The target is a YfiR family protein from Rhizobacter sp. Root404, and the sequence used here may be a single domain of it. The site is a surface of helices and adjoining loops, where aromatic and aliphatic side chains lie among polar and positively charged ones. The binder is an antibody Fv of 224 residues.

Target sequence: MAVGGPAFAWAQSESPALTLQRAPDVAYIVRGIVQYTRWSQAMVPVRLCLSDTLDAATEAAFTRAVTEPREGAVAIAVSNRRLMAGTPIDATECHVVLVTSTSPMQWRGMLLGVLDRPVLTIGFDEEFCSLGGMFCLDSSSGKLQIRANLDSISRSGMRINPQLLRLTQQRNAAK

Starting design: VH: DVQLQESGPGLVKPSQSLSLTCTVTGYSIEGYVLYNWIRQFPGNKLEWMGYIDYNGNTVYNPSLKSRISITRDTSKNQFFLQLNSVTTEDTATYYCAIWKGWKQYWGQGTLVTVSA VL: DIVLTQSPTIMSVSPGEKVTLTCSASSSLSSQVLYWYQQKPGSSPKVWIYSTSYLASGVPARFSGSGSGTSYSLTISSMEAEDAASYFCLQMSNNHSTFGGGTKLELK

Predicted complex (target, then binder):
Amino acid sequence: MAVGGPAFAWAQSESPALTLQRAPDVAYIVRGIVQYTRWSQAMVPVRLCLSDTLDAATEAAFTRAVTEPREGAVAIAVSNRRLMAGTPIDATECHVVLVTSTSPMQWRGMLLGVLDRPVLTIGFDEEFCSLGGMFCLDSSSGKLQIRANLDSISRSGMRINPQLLRLTQQRNAAK
Amino acid sequence: DVQLQESGPGLVKPSQSLSLTCTVTGYSIEGYVLYNWIRQFPGNKLEWMGYIDYNGNTVYNPSLKSRISITRDTSKNQFFLQLNSVTTEDTATYYCAIWKGWKQYWGQGTLVTVSA
Amino acid sequence: DIVLTQSPTIMSVSPGEKVTLTCSASSSLSSQVLYWYQQKPGSSPKVWIYSTSYLASGVPARFSGSGSGTSYSLTISSMEAEDAASYFCLQMSNNHSTFGGGTKLELK
Repeated sequence: MAVGGPAFAWAQSESPALTLQRAPDVAYIVRGIVQYTRWSQAMVPVRLCLSDTLDAATEAAFTRAVTEPREGAVAIAVSNRRLMAGTPIDATECHVVLVTSTSPMQWRGMLLGVLDRPVLTIGFDEEFCSLGGMFCLDSSSGKLQIRANLDSISRSGMRINPQLLRLTQQRNAAK
Repeated sequence: DVQLQESGPGLVKPSQSLSLTCTVTGYSIEGYVLYNWIRQFPGNKLEWMGYIDYNGNTVYNPSLKSRISITRDTSKNQFFLQLNSVTTEDTATYYCAIWKGWKQYWGQGTLVTVSA
Repeated sequence: DIVLTQSPTIMSVSPGEKVTLTCSASSSLSSQVLYWYQQKPGSSPKVWIYSTSYLASGVPARFSGSGSGTSYSLTISSMEAEDAASYFCLQMSNNHSTFGGGTKLELK
């Protein structure tokens, strides 16, 4: 009964958190979160910082979608700097952080720099929210759903409009 | 700028349907918007009835779910309430409201009396 | 659904008195989702306090809000005639909004 391969042969491989195909949908949700969030001294545009783990095509598609001008929407600019996995984030550079790493050790280390600071943190895994992230996008059902850690948001001094949680929980119906 | 006005019959008989229209005037509302109906009973109690969102998805108060329908006509900038099988307990002032971000726009309310 | 209980149902106060209105929730809420509305007779409700403690635009500084968990309050440091109105709390922690039963604040 010899089973070939190392113990890692049974480790589940995880889908990338942000893919080229999902980039428009993720950008839509990120824009919604920003629209319904208030910083105590918000600057225009809202600066969004990305992890350095994205391929160029995915990054370009996301950046295009999230920065596209829309009447009445909060303007978002994507920072030139990329966030290094595992390294604490510099809270002075970012209003919004999108963490694309799926490793708890990496994104927990990144979050240490922004705990209780007015920096909106968005990640993907359910554990991201339970370990201190503010918003986590769950794609396990094939649809993006949002969860929020309201205690983390409150400790940061930021405010959200809870209508955000309703808009992202509903299925879009083309009509 | 944005104004909401409820319209419809002020008197409805029991077992019939209550139908109301909310007409929105002013600038067009875009983005993440909820189109709500709220009612206020004699005695002042408020009840959120439900909404339709900007994508056409609906969420209803569970106490009304079998009787309520909320719809939109985007070409006329209107949204609608239908409440079926009404009783005298449905006598209330009905408000339409738009919740957009940190702003809420409310109509002035219209009294609907359910009476034989 | 979460039930919000407001007490007292009616409160009569003299000008200059401190007023405290309470809203109790059947289960714990985040301060982010608890709103207060003011309603004058003949008018629709207006958002008065956002997210427990943030005053809406134009609300006088004599108003404040506080609370956490299951217990929230709206305070007027010194009652003025224009403050006579009904006050409602609202929670938005799930898909279904829930209003409290309201407190009618009257001037003696």

Binder residues carry H: for the heavy chain or L: for the light chain, and target residues have no prefix. Numbering is sequential along each chain and follows no antibody scheme. Structures and outcomes alike are computed, with each verdict coming from a prediction of the interface and none from an assay. Each trial makes one substitution in the parent, the best design so far.

In the starting model, H:Tyr32 lies against Tyr28, Gly32, Tyr36 and Leu167, while H:Trp102 covers the stretches from Tyr36 to Arg38 and from Arg159 to Asn161. The light chain gathers around Pro162 and Arg166.

Trial 1 changes L:Met92 to Val in CDR-L3, and the variant scores below the parent. The methionine rests against Pro162 and Arg166. With valine there is no reliable model of the complex, so new contacts cannot be read. A short, branched side chain may be a poor stand-in for a long, flexible one that can mould itself to this surface.

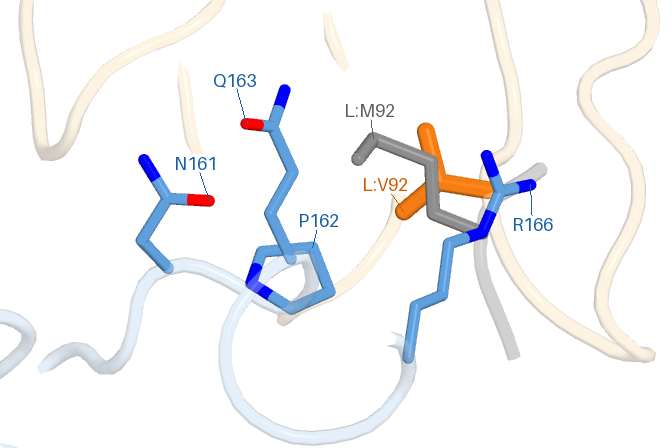
L:Met92 to Val near Asn161, Pro162, Gln163 and Arg166, with the old side chain in gray, the new one in orange and target residues in blue. Only one of the repeated predictions is pictured each time, with dashes for its possible hydrogen bonds; the text counts only contacts that most of the models share.

Trial 2, H:Glu30 to Asp in CDR-H1, underperforms in silico. Neither acid makes a lasting contact with the target in this pose, and the substitution keeps the charge while removing one methylene. Nearby, H:Tyr32 loses its packing on Leu167. The cost may come indirectly through the shape of the loop, since contacts at position 30 do not explain it.

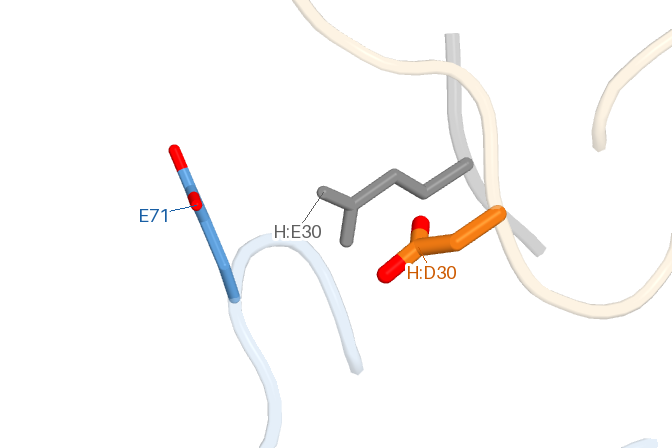
H:Glu30 to Asp, shown with Glu71.

Trial 3 takes L:Ser51 to Asp in CDR-L2, and the result is expected to be a weaker binder. The serine only grazes Ile160, whereas the aspartate forms a salt bridge with Arg159, and the binder shifts on the target. H:Tyr32 and H:Trp99 gain backbone hydrogen bonds to Gln163, and L:Tyr35 gains a hydrogen bond to Asn161. However, L:Ser30 leaves Leu150, and L:Gln32 loses its bonds to Ser154 and the Met158 backbone. The charges are complementary, but the rearrangement apparently costs more than the pairing returns.

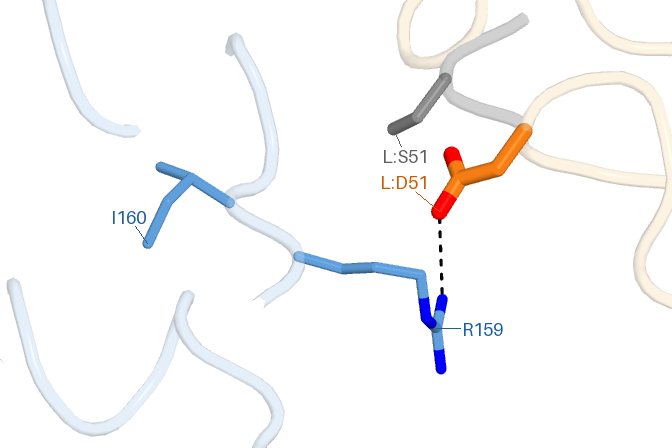
L:Ser51 to Asp, shown with Arg159 and Ile160.

In trial 4, L:Ser97 to Asp in CDR-L3 outperforms the parent in silico. The serine hydrogen bonds to Arg166; the aspartate forms a salt bridge with that arginine and also hydrogen bonds to Gln163. H:Tyr54 gives up its hydrogen bond to Tyr28. The likely benefit is that a position already facing the guanidinium group now offers it an opposite charge. L:Asp97 is carried forward.

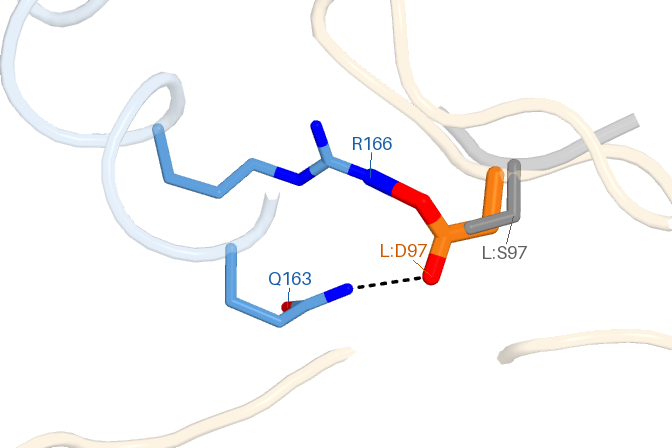
L:Ser97 to Asp, shown with Gln163 and Arg166.

Trial 5 changes H:Lys100 to Phe in CDR-H3, and this design scores above the parent. The lysine just brushes Gly72, while the phenylalanine packs against Gln35. The pose moves, bringing H:Tyr27 onto Glu71 and Gly72 and H:Glu30 into a salt bridge with Arg70. On the light chain, L:Ser30 loses Leu150, and L:Gln32 loses its bonds to the backbone of Met158 and Ile160. A flat ring offers a broader packing surface than a mobile lysine, and it may favor an orientation in which CDR-H1 reaches the loop from Arg70 to Gly72. The new parent holds H:Phe100 and L:Asp97.

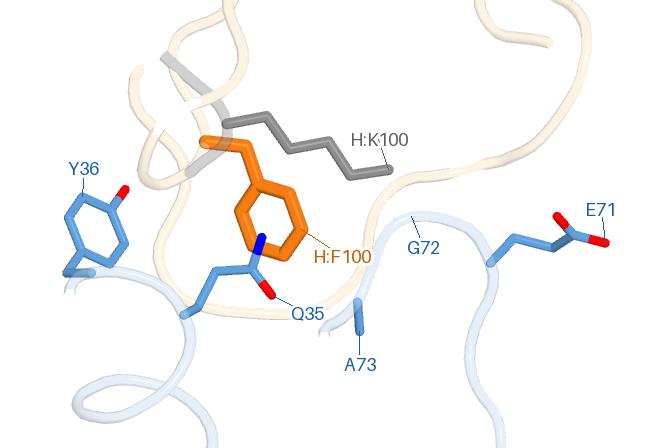
H:Lys100 to Phe, shown with Gln35, Tyr36, Glu71, Gly72 and Ala73.

Trial 6, H:Tyr32 to Leu in CDR-H1, scores about level with the parent. Here the tyrosine packs against Tyr28, Ile29, Gly32, Leu164, Leu167 and Thr168, and its backbone hydrogen bonds to Tyr36. Leucine keeps that bond and the packing on Tyr28, Gly32 and Leu167, but does not reach the rest. This suggests that covering the middle of the hydrophobic patch is enough, and that the ring and hydroxyl are dispensable. The parent keeps its tyrosine.

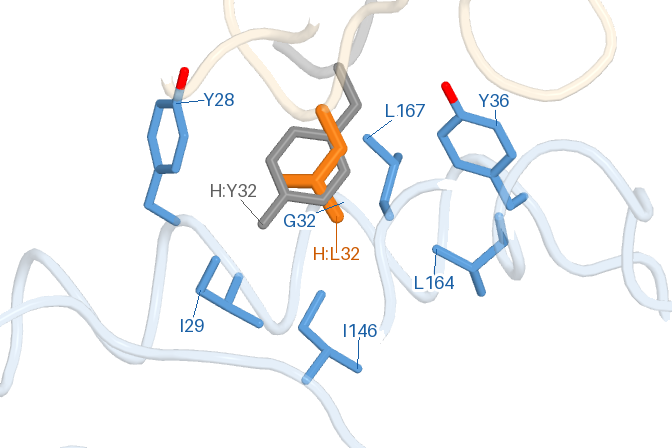
H:Tyr32 to Leu, shown with Tyr28, Ile29, Gly32, Tyr36, Ile146, Leu164 and Leu167.

Trial 7 changes the next residue, H:Val33 to Phe, and the variant scores far below the parent. The valine makes only glancing contact with Tyr36 and Leu167, and the phenylalanine version yields no dependable pose. A large ring may crowd the target helix or distort CDR-H1. Light contact does not necessarily mean that there is room to fill.

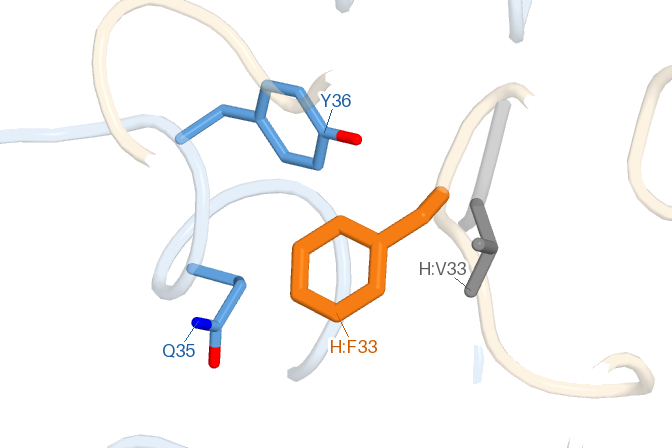
H:Val33 to Phe, with the variant laid onto the parent's pose near Gln35 and Tyr36.

In trial 8, H:Leu34 to Tyr, also in CDR-H1, is expected to give a much weaker binder. The leucine sits against Gln163 and Leu167, and with tyrosine the complex cannot be placed with confidence. A plausible reading is that this space suits a compact aliphatic group and cannot take a longer, rigid ring with a polar tip.

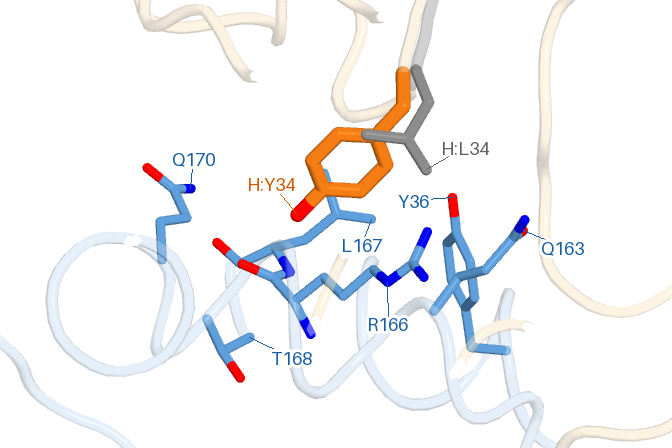
H:Leu34 to Tyr, with the variant laid onto the parent's pose near Tyr36, Gln163, Arg166, Leu167, Thr168 and Gln170.

Trial 9, H:Trp99 to Glu in CDR-H3, underperforms by a wide margin in silico. The tryptophan packs on Gln163. The glutamate still does so, and adds a hydrogen bond to Gln163 and a backbone hydrogen bond to Tyr36, while H:Tyr32 loses Thr168. The contacts alone do not account for so large a drop. The indole may support the loop, or a carboxylate may be costly to bury here without a salt bridge.

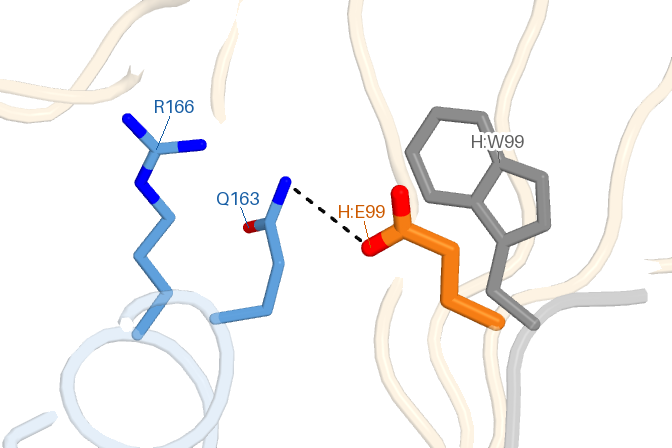
H:Trp99 to Glu, shown with Gln163 and Arg166.

Trial 10 takes H:Phe100 to Thr, which scores well below the parent. Packing on Gln35 dwindles to a faint touch on Gln35 and Tyr36, and the pose shifts. H:Tyr27 leaves Glu71 and Gly72, and the salt bridge from H:Glu30 to Arg70 disappears. L:Gln32 recovers its bonds to the backbone of Met158 and Ile160, and H:Tyr32 picks up Arg31. This largely reverses the changes of trial 5. With both lysine and threonine ranking below phenylalanine, the ring itself seems to matter, beyond simply removing a positive charge.

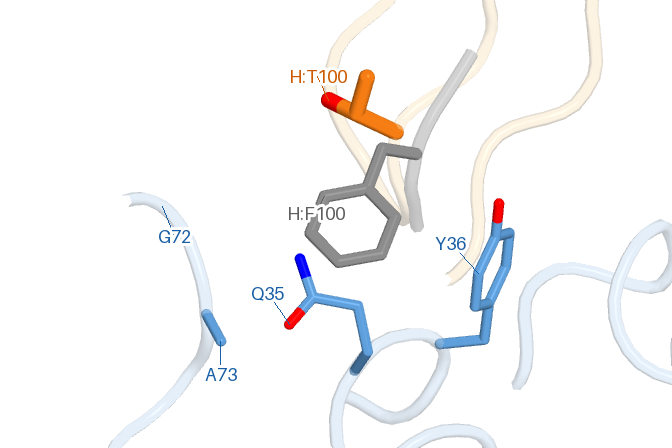
H:Phe100 to Thr, shown with Gln35, Tyr36, Gly72 and Ala73.

Trial 11 changes H:Tyr27 to Leu in CDR-H1, and predicted binding is much weaker. The tyrosine packs on Glu71 and Gly72 and hydrogen bonds to the Gly72 backbone, whereas leucine has no lasting hold on the target. The binder moves, and the contacts of H:Gly31 with Tyr28, H:Tyr32 with Thr168 and H:Leu34 with Leu167 are lost, though L:Gln32 gains a bond to the Ile160 backbone. The tyrosine appears to tether this edge of the interface and help seat the rest of CDR-H1.

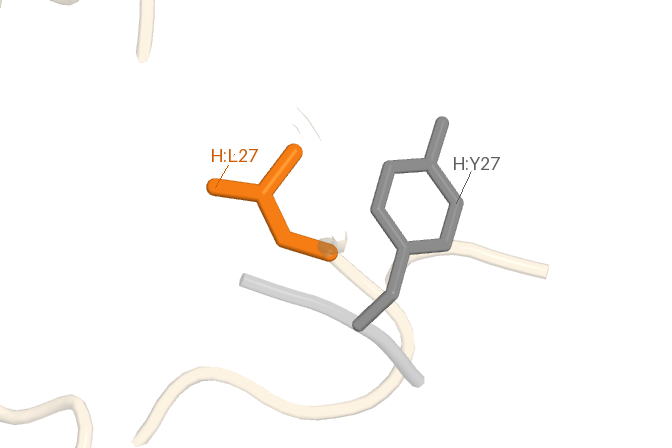
H:Tyr27 to Leu, with the parent laid onto the new pose and no target residue close enough to draw.

In trial 12, L:Asp97 to Thr in CDR-L3 underperforms in silico. The salt bridge with Arg166 goes, and threonine finds no steady partner. L:Tyr50 gains packing and a hydrogen bond with Arg38, and L:Gln32 bonds to the Ile160 backbone, while H:Tyr32 loses Thr168. Aspartate now ranks above both serine and threonine, which points to negative charge as the useful feature at this position.

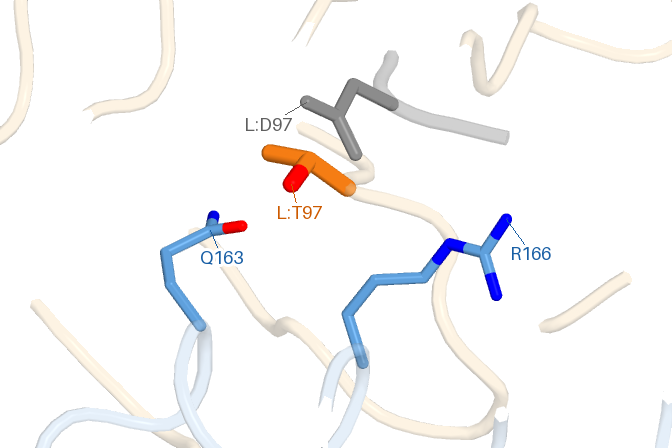
L:Asp97 to Thr, shown with Gln163 and Arg166.

Trial 13, H:Tyr54 to Leu in CDR-H2, scores below the parent. The tyrosine spans Tyr28 and Leu167, but leucine reaches only Tyr28. H:Tyr32 loses Thr168 and L:Met92 loses its backbone bond to Arg166, while L:Ser51 settles against Arg159 and L:Gln32 bonds to the backbone of Met158 and Ile160. The longer aromatic side chain probably serves to bridge the two helical segments, which hydrophobicity alone does not achieve.

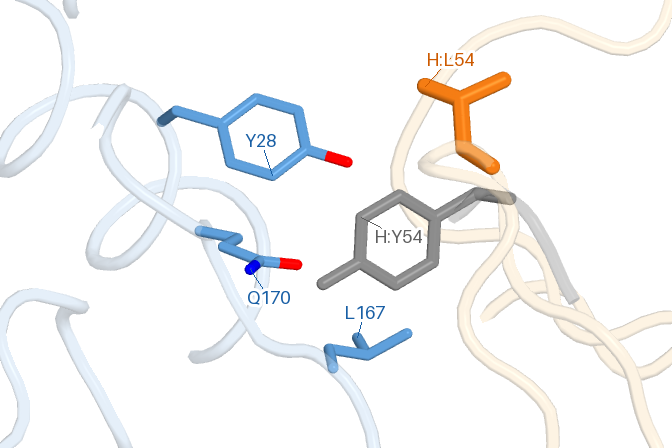
H:Tyr54 to Leu, shown with Tyr28, Leu167 and Gln170.

Trial 14 changes H:Tyr27 to Phe, and the variant is expected to be a weaker binder. Removing just the hydroxyl takes away both the hydrogen bond to the Gly72 backbone and the packing on Glu71 and Gly72. H:Gly31 loses its bond to Tyr28, and H:Tyr32 trades Leu164 and Leu167 for Arg31. H:Ser28 gains a hydrogen bond to Glu71, and L:Ser30 returns to Leu150. The drop is smaller than with leucine, so the ring may have some value of its own, but the hydroxyl seems necessary to hold it against the target loop.

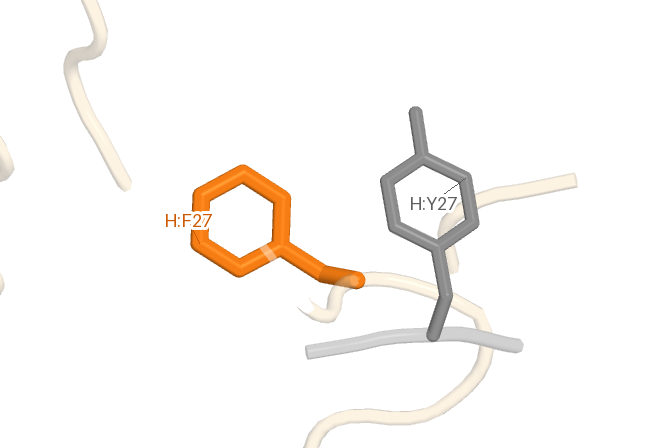
H:Tyr27 to Phe, with the parent laid onto the new pose and no target residue within drawing range.

Trial 15 repeats L:Met92 to Val on the current parent, and it underperforms in silico. The methionine here packs on Gln163 and makes a backbone hydrogen bond to Arg166, while valine packs only on Pro162. L:His96 takes up a backbone bond to Arg166, and H:Tyr32 loses Thr168. Valine falls short in both backgrounds, consistent with a preference for a longer, unbranched side chain.

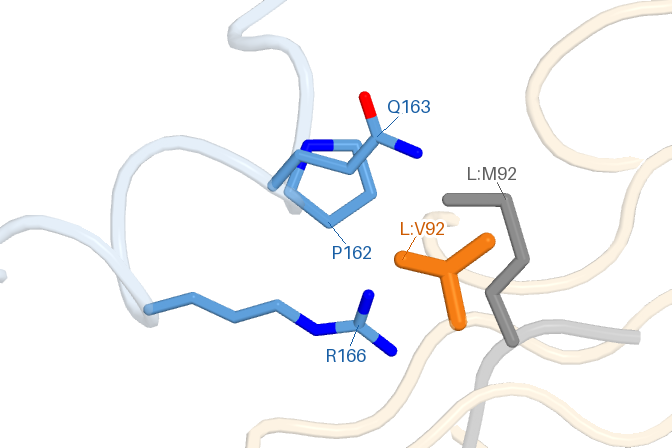
L:Met92 to Val, shown with Pro162, Gln163 and Arg166.

In trial 16, H:Glu30 to Gln in CDR-H1 scores far below the parent. The salt bridge with Arg70 fades to a marginal contact, and H:Tyr32 loses Leu164. Glutamine is nearly the same size and shape as glutamate, so the missing charge is the likely cause. Aspartate also fared worse in trial 2, before this salt bridge existed, which hints that length matters here as well.

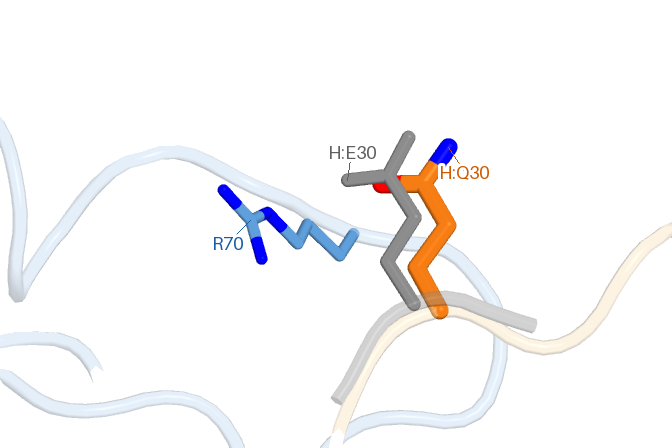
H:Glu30 to Gln, shown with Arg70.

Trial 17 takes L:Ser53 to Asp in CDR-L2, and the design is expected to be a stronger binder. The serine has no regular contact with the target, while the aspartate forms a salt bridge with Arg159. H:Phe100 gains a backbone hydrogen bond to Gln35, and L:Tyr54 packs on Arg38. H:Lys103 swaps its hydrogen bond to the Gly72 backbone for packing on that residue, H:Tyr27 loses its packing on Gly72, and H:Trp102 loses a bond to the Tyr36 backbone. Trial 3 reached the same arginine from position 51, in an earlier parent, and shifted the pose. Position 53 seems to offer the charge at a more suitable distance and angle. L:Asp53 is carried forward.

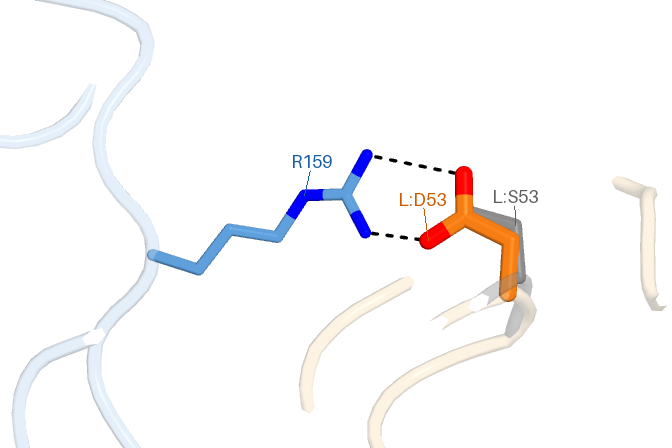
L:Ser53 to Asp, shown with Arg159, with the parent laid onto the new pose.

The best design overall combines L:Ser97 to Asp, H:Lys100 to Phe and L:Ser53 to Asp. It scores far above the starting design, and its interface is predicted with confidence.

Final design: VH: DVQLQESGPGLVKPSQSLSLTCTVTGYSIEGYVLYNWIRQFPGNKLEWMGYIDYNGNTVYNPSLKSRISITRDTSKNQFFLQLNSVTTEDTATYYCAIWFGWKQYWGQGTLVTVSA VL: DIVLTQSPTIMSVSPGEKVTLTCSASSSLSSQVLYWYQQKPGSSPKVWIYSTDYLASGVPARFSGSGSGTSYSLTISSMEAEDAASYFCLQMSNNHDTFGGGTKLELK

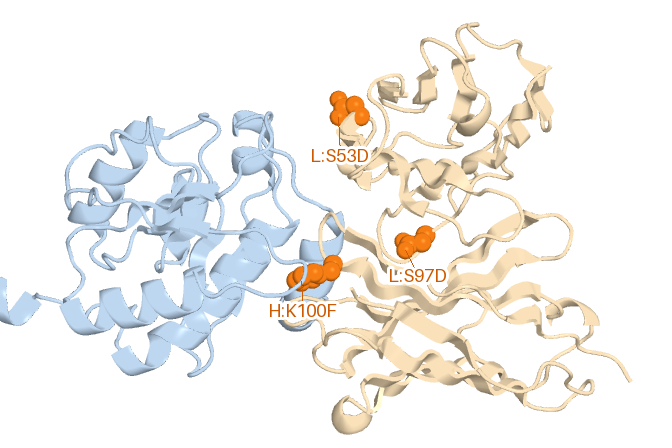
The whole final complex, with the target in pale blue, the binder in pale orange and the side chains that differ from the start as orange spheres.

For this target, the predictions favor a packed, largely aromatic center with acidic residues placed to meet the surrounding arginines: L:Asp97 for Arg166, L:Asp53 for Arg159 and H:Glu30 for Arg70. They favor a ring at H:100 against Gln35, tryptophan at H:99 against Gln163, tyrosine with its hydroxyl at H:27 beside Glu71, and tyrosine at H:54 across Tyr28 and Leu167. The hydrophobic patch under H:32 accepts tyrosine or leucine, while H:34 does better with leucine and L:92 with methionine. H:Trp102 makes broad contact in both the starting and final models, although no trial tests it.

The predictions disfavor large rings at H:33 and H:34, smaller side chains at H:27, H:54, H:99, H:100 and L:92, and neutral replacements for the acids at H:30 and L:97. Negative charge is favored only in the right place: acids at L:51 and H:99 add polar contacts and still give weaker predicted binding.